Case Study: An Antibody Fv Against the Ribosomal Silencing Factor RsfS

The target is the ribosomal silencing factor RsfS from an unclassified Candidatus Melainabacteria; the sequence may be one domain of the protein. RsfS proteins slow translation by keeping the ribosomal subunits apart.

Target sequence: MGLNDLDFAFIAANAANEKKGENILLLDVSKLTVISDYFLIVTAKSIPQIEAISKHIEETLLKLNYKMISKEGFVGSNWIVLDFGNLIVHIMSEKERNYYKLERFWSNGIIIDKKKWEKAS

Starting binder, an antibody Fv with a heavy and a light chain: VH: EVQLQESGPGLVQPSQSLSITCTVSGFSLTSNAIHWVRQSPGKGLEWLGVIGSKGRTAYNAAFISRLSISKDNSKSQVFFKMNSLQTNDTAIYFCVRLQFLGYSKAYWGQGTLVTVSA VL: DVLMTQTPLSLPVSLGDQASISCRSSQTVYDYFGENTLEWYLQKPGQSPKLLIYKASNRASGVPDRFSGSGSGTDFTLKISRVEAADLGVYYCFQRQIDYYTFGGGTKLEIK

The two are predicted to dock like this:
């Protein structure tokens, strides 16, 4: 009956969507690195929205016993990272997302289509 | 509290195999990667390899032909095995939890000295 | 493969001096977000390495501001503005690329 890491990634993506996260991207990175399986990348329009999305994802996953290992980025941050081990969630302003040029990772990662995750809950 | 502790043989003869067990507590191997690092007089610190939460491994190219890392999640143990030891493999061997985020935190075991001598 | 070359291998100083340690990588070190993954560690005898600097220039928690890191691309520097006895030991640079991690050869900071 247990949920796997992909299920939690889907739940996290839907939680971001519930708080109006934009440009939500879920990547399977399990063939690129041994340290994690999924990256979820979310754009937010404001610092309060970044914090709201972050809190909602964390609380949603905690209720399902999927514990966060660490968090980077605090009050006033344009970029928050939630580390759940096999799922890494990045919540960032549009400026930060465009600056860091995630093309390297995306070119070698497998994009999980929105159709697969958006209706999974 | 996060802890890692290495247990190894201490003394190994040349051409023999080395086995070290890393026992962890305070975190789960099903959500954390474990790295192996050694420190020798001749080369200082060397990264040897990593085992991820799902058991996938990556190794330093110089060691890949004689190194294997495995684990038992239920026992919270990571196993390091290196074949064909020579005297220049004398070193302190560490298992290390490097956080993906929060770069200011690295959790090192105490290290175990392995001496390779005839 | 990423090679990390530290200079000097030994750096004798007097207490109170400024010290400067160089680390050069054979290729640009970065994470998948394009940030430097360059770290500096200090190891004292009988102890595990202790993180001083991460992402080339950020001090780890509890590290005094007399330690500063700089550099980008392939060239990085650690400076200690006023060396204290507690700063003596071996300094390592360290890079973290995806699934490939490399230490520099070390620089021993010691009294003249």
């Amino acid at each position: 009956m247990g949920l796997n890491d992909l299920d939690f990634a889907f739940i996290a993506a839907n939680a971001a969507n519930e708080k109006k996260g934009e440009n939500i991207l879920l990547l399977d990175v399990s063939k690129l690195t041994v340290i994690s399986d999924y990256f979820l990348i979310v754009t937010a329009k404001s610092i309060p929205q970044i914090e709201a999305i972050s809190k909602h994802i964390e609380e949603t996953l905690l209720k399902l016993n999927y514990k966060m290992i660490s968090k980077e980025g605090f009050v006033g941050s344009n970029w928050i990272v939630l580390d759940f081990g096999n799922l890494i969630v990045h919540i960032m302003s549009e400026k930060e997302r465009n600056y860091y040029k995630l093309e390297r990772f995306w070119s070698n990662g497998i994009i999980i289509d929105k159709k697969k995750w958006e209706k999974a809950s | 509290e996060v802890q890692l502790q290495e247990s190894g043989p201490g003394l190994v003869q040349p051409s023999q195999s080395l086995s070290i067990t890393c026992t962890v507590s305070g975190f789960s191997l099903t959500s954390n990667a474990i790295h192996w690092v050694r420190q020798s007089p001749g080369k200082g610190l060397e990264w040897l390899g990593v085992i991820g939460s799902k058991g996938r491994t990556a190794y330093n190219a110089a060691f890949i032909s004689r190194l294997s890392i495995s684990k038992d999640n239920s026992k919270s143990q990571v196993f390091f095995k290196m074949n064909s030891l020579q005297t220049n493999d004398t070193a302190i061997y560490f298992c290390v939890r490097l956080q993906f985020l929060g770069y200011s935190k690295a959790y090192w075991g105490q290290g175990t000295l392995v001496t390779v001598s005839a | 493969d990423v090679l990390m070359t530290q200079t000097p291998l030994s750096l004798p100083v007097s207490l109170g001096d400024q010290a400067s340690i160089s680390c050069r990588s054979s290729q640009t070190v970065y994470d998948y977000f394009g940030e430097n993954t360059l770290e500096w560690y200090l190891q004292k005898p009988g102890q595990s390495p202790k993180l001083l600097i991460y992402k080339a220039s950020n001090r780890a928690s509890g590290v005094p501001d007399r330690f500063s890191g700089s550099g980008s691309g392939t060239d990085f520097t650690l400076k200690i503005s006023r060396v204290e006895a507690a700063d003596l030991g071996v300094y390592y640079c360290f890079q973290r690329q995806i699934d490939y991690y490399t230490f520099g050869g070390g620089t021993k900071l010691e009294i003249k």

Residues are numbered sequentially along each chain as shown. The structures and binding effects described here are computed, not measured in a laboratory.

The site on the target combines a nonpolar floor with a polar rim. Strands supply Phe39, Ile41, Val81, Ile88 and His90, helices supply Leu102 and Phe105, and the loop from Val29 to Asp37 runs alongside, offering exposed backbone. Acidic residues Asp5 and Asp37 lie near the second heavy-chain loop. In the starting model, heavy-chain Lys54 and Arg56 face those acids, heavy-chain Phe100 sits on the strands, light-chain Phe33 rests against target Trp79, His90, Tyr100 and Leu102, and light-chain Asp99 bonds to the loop at Thr33 and Val34.

Trial 1 combines four mutations: in the heavy chain, glycine in place of Lys54, leucine in place of Phe100 and aspartate in place of Gly102; in the light chain, serine in place of Asp99. From what the model says, the set likely diminishes binding, and by a large margin, so the parent sequence stands. Lys54 forms salt bridges with target Asp5 and Asp37, Phe100 packs against Ile35, Phe39 and Ile88, Gly102 only brushes Glu72, and Asp99 hydrogen-bonds to Thr33 and the backbone of Val34. The variant's own arrangement is not predicted reliably, so the loss cannot be assigned to any one change.

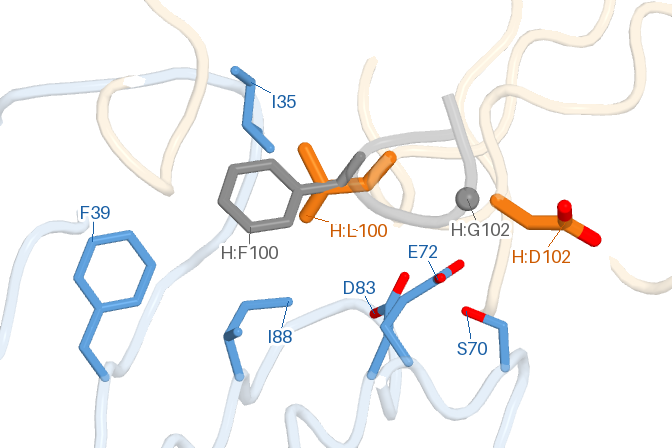
Leucine in place of heavy-chain Phe100 and aspartate in place of Gly102, near target Ile35, Phe39, Ser70, Glu72, Asp83 and Ile88; old side chains are gray, new ones orange and target residues blue. Only one of the repeated predictions is pictured each time, with dashes for its possible hydrogen bonds; the text counts only contacts that most of the models share.

Trial 2 makes one mutation, glycine in place of light-chain Asp99. The reading here is a probable loss in affinity, again a large one, and the parent sequence is kept. In the parent, Asp99 hydrogen-bonds to target Thr33 and to the backbone of Val34, and packs against both residues. Glycine has no side chain to do either, which probably accounts for the loss, although the model offers no dependable pose for the variant.

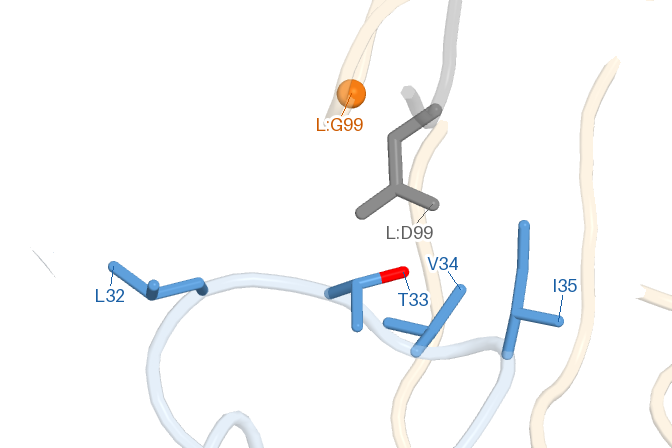
Glycine in place of light-chain Asp99, beside target Leu32, Thr33, Val34 and Ile35.

Trial 3 returns to the same position with phenylalanine in place of light-chain Asp99. If this mutation is made, predicted binding goes down, once more by a wide margin, and the parent sequence does not change. The starting contacts are those of trial 2. Phenylalanine brings bulk and an aromatic ring, but its side chain cannot form hydrogen bonds like those of aspartate, a likely reason for the loss. Its actual placement remains uncertain.

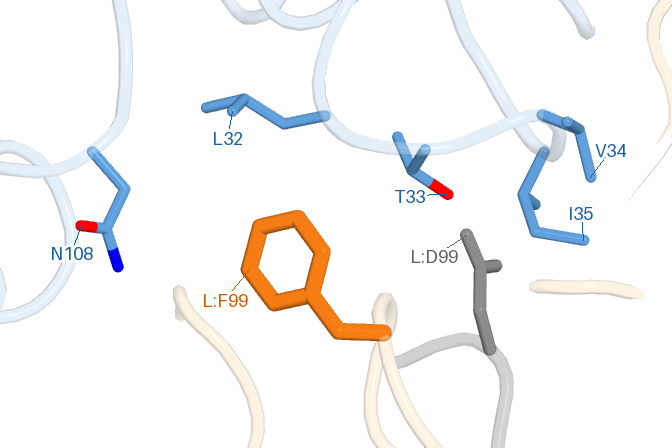
Phenylalanine in place of light-chain Asp99, with target Leu32, Thr33, Val34, Ile35 and Asn108.

Trial 4 joins isoleucine in place of heavy-chain Ser53, tryptophan in place of heavy-chain Phe100, lysine in place of heavy-chain Tyr103 and serine in place of light-chain Tyr30. Evaluated computationally, the combination hurts binding, plainly though less severely than the earlier sets, and is not carried forward. Before the change, Ser53 hydrogen-bonds to target Asn86, Phe100 packs against Ile35, Phe39 and Ile88, Tyr103 grazes Glu72, and Tyr30 lies against Arg104. With no trustworthy pose for the variant, the individual contributions stay unresolved.

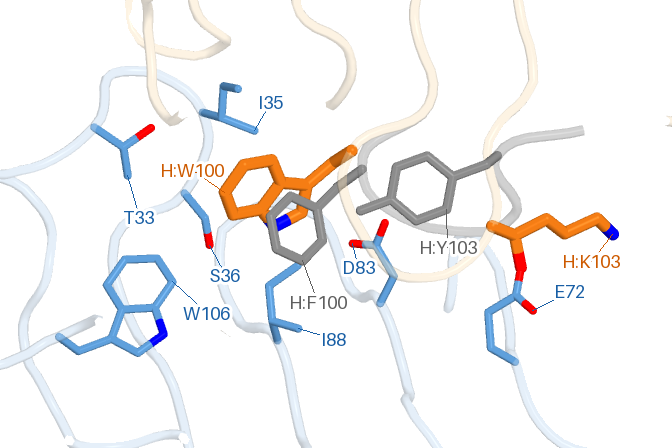
Tryptophan in place of heavy-chain Phe100 and lysine in place of Tyr103, around target Thr33, Ile35, Ser36, Glu72, Asp83, Ile88 and Trp106.

Trial 5 tests glutamine in place of heavy-chain Arg56. From what the model says, this likely diminishes binding greatly, and the parent sequence is retained. Arg56 does several jobs at once: it forms a salt bridge with target Asp37, hydrogen-bonds to the backbone of Ser30 and Thr33, and packs against Ser30 and Val34. Glutamine is polar but uncharged, so losing the ionic partnership with Asp37 is a reasonable explanation, though the variant's pose is not resolved with confidence.

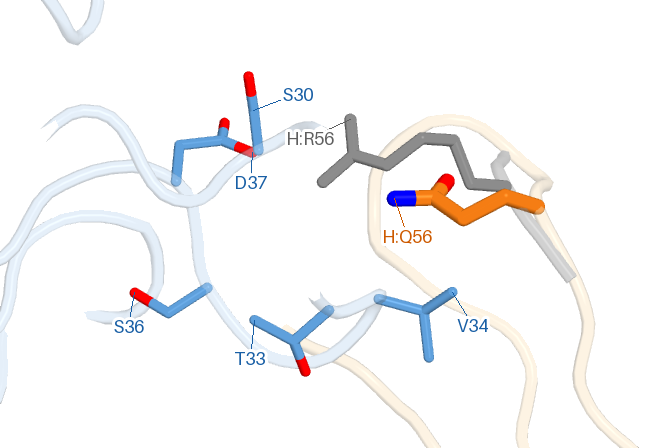
Glutamine in place of heavy-chain Arg56, facing target Ser30, Thr33, Val34, Ser36 and Asp37.

Trial 6 places methionine in place of light-chain Gly34. The reading is a probable gain in affinity, and a large one; this variant becomes the parent sequence. Gly34 makes only slight contact with target Tyr100, whereas Met34 packs against Phe105. Elsewhere, heavy-chain Ala58 gains contact with Val34, light-chain Lys55 with Phe74 and light-chain Ile98 with Trp106, while light-chain Tyr30 releases Arg104 and Phe33 releases Tyr100. The likely benefit is a flexible, nonpolar side chain where glycine offered almost no surface.

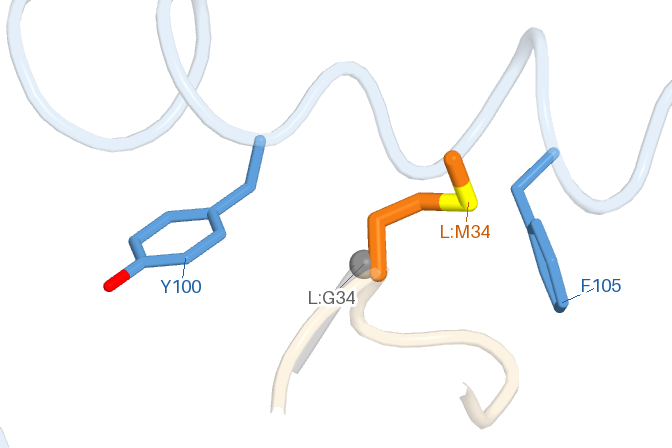
Methionine in place of light-chain Gly34, near target Tyr100 and Phe105.

Trial 7 brings together glycine in place of heavy-chain Lys54, leucine in place of heavy-chain Phe100, asparagine in place of heavy-chain Ser104 and leucine in place of light-chain Phe33. If these are made together, predicted binding goes down, and the parent sequence remains. Gly54 trades the salt bridges with target Asp5 and Asp37 for a backbone hydrogen bond to Asn86. Leu100 keeps Ile35 and Ile88 but gives up Asp83, and Leu33 exchanges Trp79, His90 and Leu102 for Val81. Position 104 has no steady contact either way. Lost charge pairing may contribute, but the set does not isolate it.

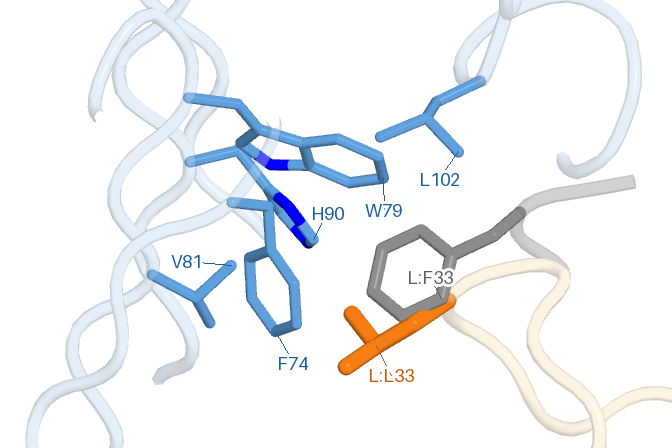
Leucine in place of light-chain Phe33, with target Phe74, Trp79, Val81, His90 and Leu102.

Trial 8 combines leucine in place of heavy-chain Ser31, threonine in place of heavy-chain Arg56, phenylalanine in place of light-chain Tyr32 and valine in place of light-chain Asp99. Computed binding is hurt badly by this set, and the parent sequence is unchanged. Ser31 makes only light contact near target Ile69, Gly85 and Asn86, and Tyr32 packs against Phe39 and Trp106. Arg56 and Asp99 hold the polar contacts already described, with Arg56 now also bonding to the backbone of Ser36. Threonine and valine both remove charge, a plausible source of trouble, but no reliable pose separates the four effects.

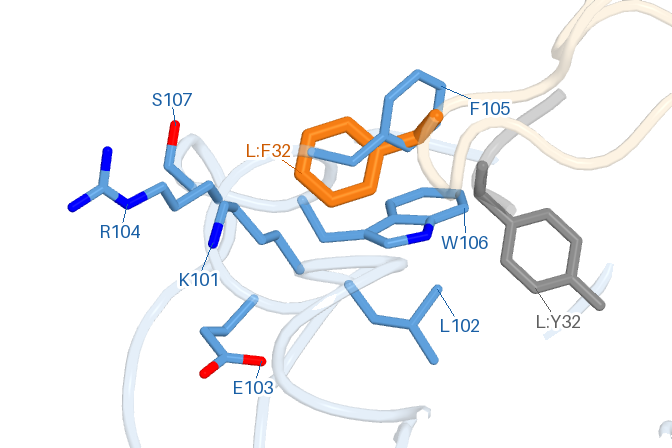
Phenylalanine in place of light-chain Tyr32, with the variant laid onto the earlier design's pose, near target Lys101, Leu102, Glu103, Arg104, Phe105, Trp106 and Ser107.

Trial 9 pairs methionine in place of heavy-chain Arg56 with valine in place of heavy-chain Thr57. From what the model says, the pair likely diminishes binding, by a large margin, and is set aside. Met56 packs against target Leu32, Thr33 and Val34, yet the salt bridge with Asp37 and the hydrogen bonds to the loop backbone are gone. Position 57 touches Val34 only lightly before and after. The added nonpolar contact probably does not repay the lost polar ones.

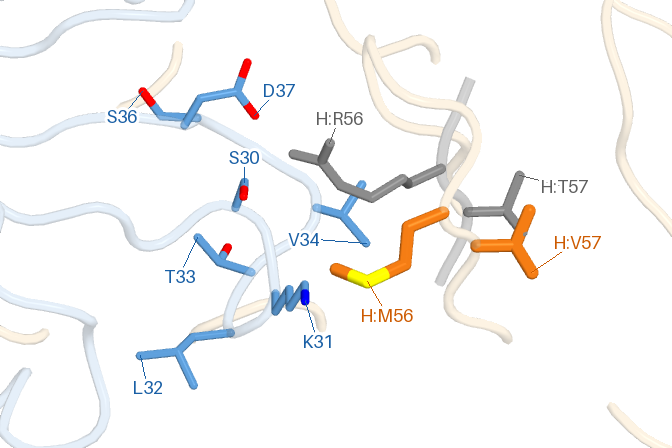
Methionine in place of heavy-chain Arg56 and valine in place of Thr57, along target Ser30, Lys31, Leu32, Thr33, Val34, Ser36 and Asp37.

Trial 10 pairs tyrosine in place of heavy-chain Phe100 with phenylalanine in place of light-chain Tyr32. The reading is a probable gain in affinity, and the pair enters the parent sequence. Heavy-chain Tyr100 packs against target Ile35, Phe39, Val81, Ile88 and His90, a wider set than Phe100 reached. Light-chain Phe32 leaves Trp106 but now meets Val29, Leu32, Thr33 and Phe105 as well as Phe39. Two aromatic rings on a largely nonpolar surface offer a sensible explanation, but the two contributions cannot be separated.

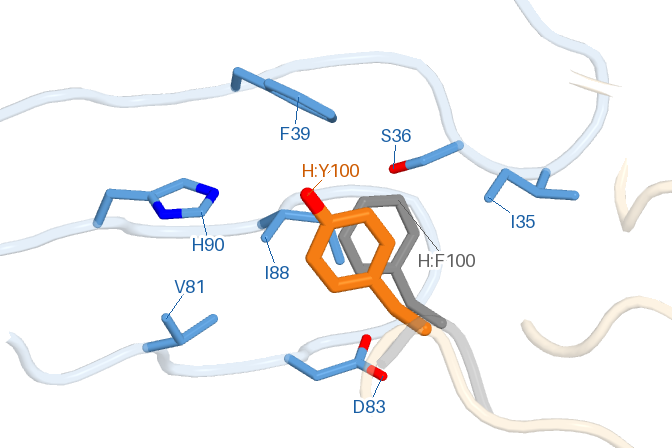
Tyrosine in place of heavy-chain Phe100, over target Ile35, Ser36, Phe39, Val81, Asp83, Ile88 and His90.

Trial 11 makes four mutations: glycine in place of heavy-chain Ser53, valine in place of heavy-chain Leu101, glutamate in place of light-chain Tyr30 and arginine in place of light-chain Glu35. If all four are made, predicted binding goes up, and they join the parent sequence. The contacts do not readily explain why. Gly53 gives up the hydrogen bond to target Asn86, Val101 keeps Val81 but loses Phe74, and Arg35 no longer packs against target Tyr100 as Glu35 did. Position 30 has no steady contact before or after. The one addition is light-chain Met34 reaching Val81.

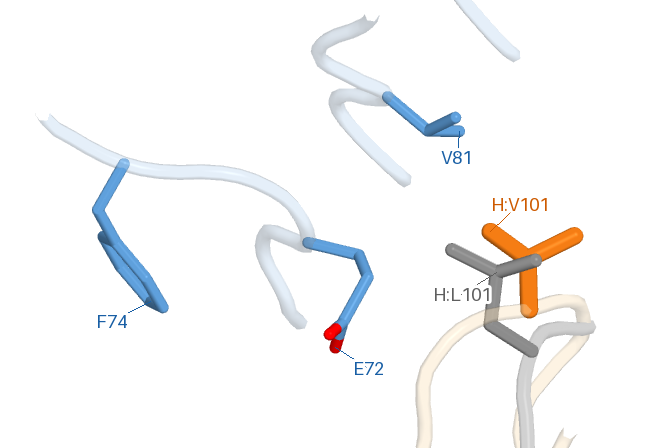
Valine in place of heavy-chain Leu101, near target Glu72, Phe74 and Val81.

Trial 12 pairs lysine in place of heavy-chain Gly53 with tyrosine in place of light-chain Arg35. Computed binding is hurt severely, and the parent sequence stays. Taken alone, the new contacts look favorable: Lys53 hydrogen-bonds to the backbone of target Ile35 and Gly85, and Tyr35 packs against Val81. However, heavy-chain Thr30 loses its backbone hydrogen bond to Asn86, Arg56 loses the one to the backbone of Ser36, and Gln99 leaves Ile69. Disturbance of these neighboring contacts may outweigh the additions.

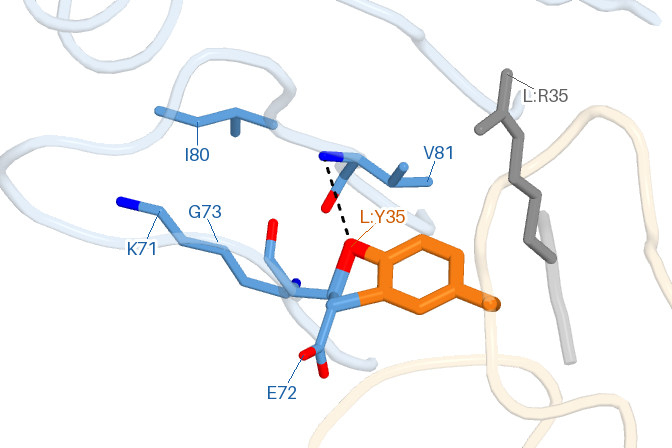
Tyrosine in place of light-chain Arg35, with the old binder laid onto the new pose, near target Lys71, Glu72, Gly73, Ile80 and Val81.

Trial 13 tests methionine in place of heavy-chain Thr57. From what the model says, it likely has no real effect on binding, and the parent sequence is kept. Both side chains only skim target Val34, which fits the small change, although heavy-chain Gln99 loses its packing against Ile69.

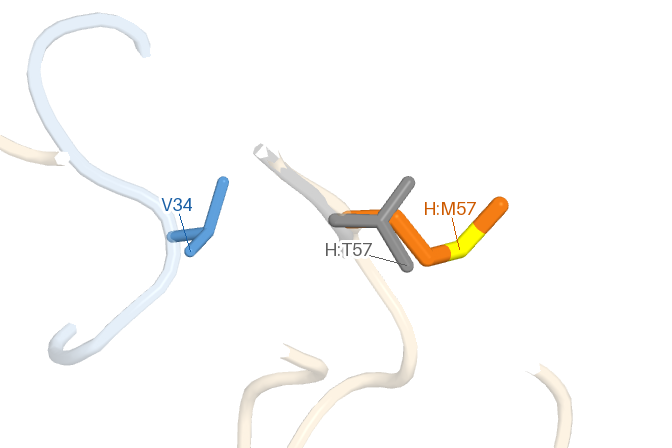
Methionine in place of heavy-chain Thr57, beside target Val34.

Trial 14 combines tyrosine in place of heavy-chain Ser31, methionine in place of heavy-chain Tyr103, lysine in place of light-chain Asn58 and asparagine in place of light-chain Asp99. The reading is probably no real difference, so the parent sequence is not replaced. Tyr31 packs against target Tyr66, Lys58 forms a salt bridge with Glu72, and Met103 grazes Glu72 much as Tyr103 did. Asn99 still hydrogen-bonds to the loop, through the backbone of Leu32 and Val34. Against this, Gln99 leaves Ile69 and light-chain Met34 leaves Val81; gains and losses may roughly cancel.

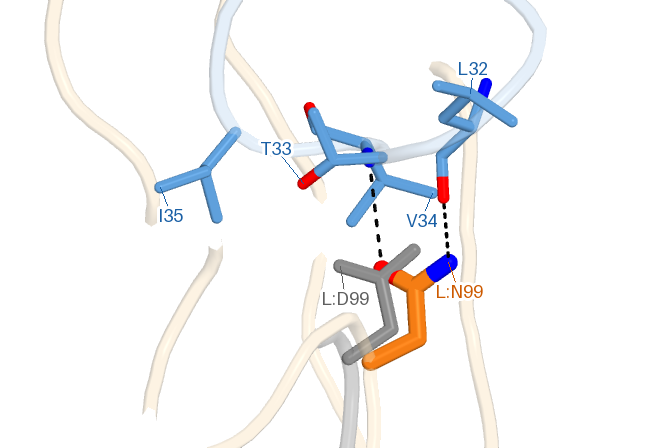
Asparagine in place of light-chain Asp99, with target Leu32, Thr33, Val34 and Ile35.

Trial 15 combines glycine in place of heavy-chain Ser31, aspartate in place of heavy-chain Gly52, tryptophan in place of light-chain Tyr54 and tryptophan in place of light-chain Tyr101. If these are made together, predicted binding goes down sharply, and the parent sequence holds. All four original residues sit at the margins, with light contacts to target residues such as Val34, Glu72 and Ile35. Those contacts do not explain so large a loss, and the variant has no dependable pose.

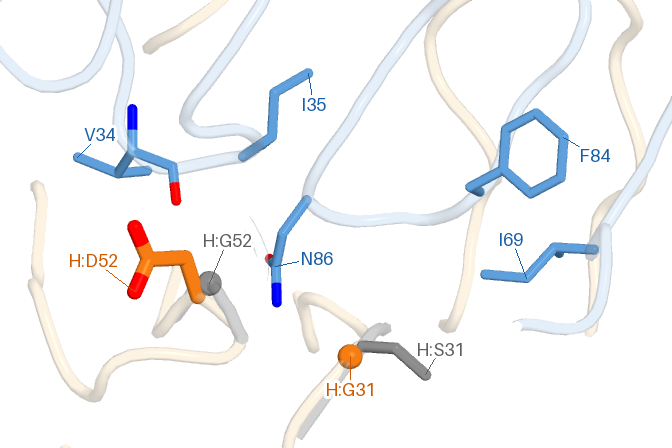
Glycine in place of heavy-chain Ser31 and aspartate in place of Gly52, with the variant laid onto the earlier design's pose, near target Val34, Ile35, Ile69, Phe84 and Asn86.

The best design overall is therefore the one from trial 11, which also carries the mutations of trials 6 and 10. It is predicted to bind far better than the starting design.

Final design: VH: EVQLQESGPGLVQPSQSLSITCTVSGFSLTSNAIHWVRQSPGKGLEWLGVIGGKGRTAYNAAFISRLSISKDNSKSQVFFKMNSLQTNDTAIYFCVRLQYVGYSKAYWGQGTLVTVSA VL: DVLMTQTPLSLPVSLGDQASISCRSSQTVEDFFMRNTLEWYLQKPGQSPKLLIYKASNRASGVPDRFSGSGSGTDFTLKISRVEAADLGVYYCFQRQIDYYTFGGGTKLEIK

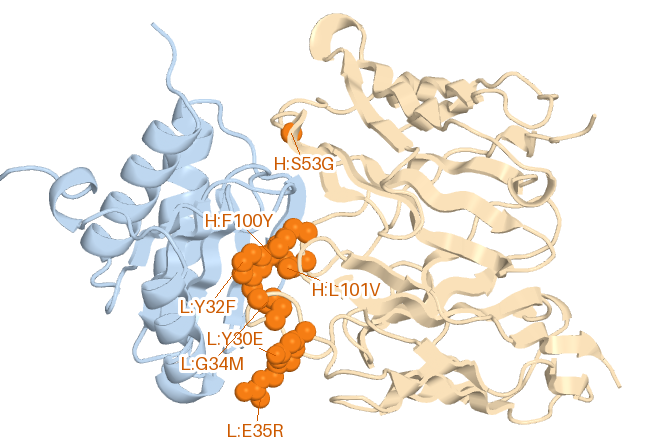
The whole final complex, with the target pale blue, the binder pale orange and the side chains that differ from the start shown as orange spheres.

What the predictions favor at this site is a nonpolar, largely aromatic center held in place by a few exact polar contacts. Heavy-chain position 56 calls for arginine, whose charge meets target Asp37 while its side chain bonds to the loop backbone; glutamine alone is costly, and threonine and methionine appear only in losing sets. Light-chain position 99 needs a side chain that can hydrogen-bond to the loop around Val34. Aspartate does this, asparagine is tolerated within a neutral set, and glycine and phenylalanine each fail alone. Lysine at heavy-chain position 54 suits the acidic pair Asp5 and Asp37, though its replacement by glycine is tested only in company.

For the center, methionine at light-chain position 34 has the clearest support, since it is tested alone. Tyrosine at heavy-chain position 100 and phenylalanine at light-chain position 32 are favored as a pair, and phenylalanine at light-chain position 33 covers much of the nonpolar floor in the final model. Glycine at heavy-chain position 53 and arginine at light-chain position 35 belong to a winning set, and replacing both together is costly, but their separate roles are unknown. The predictions advise against giving up the charge at position 56 or the hydrogen bonding at position 99 for greasy bulk, and against counting a new contact as a gain before checking what its neighbors lose.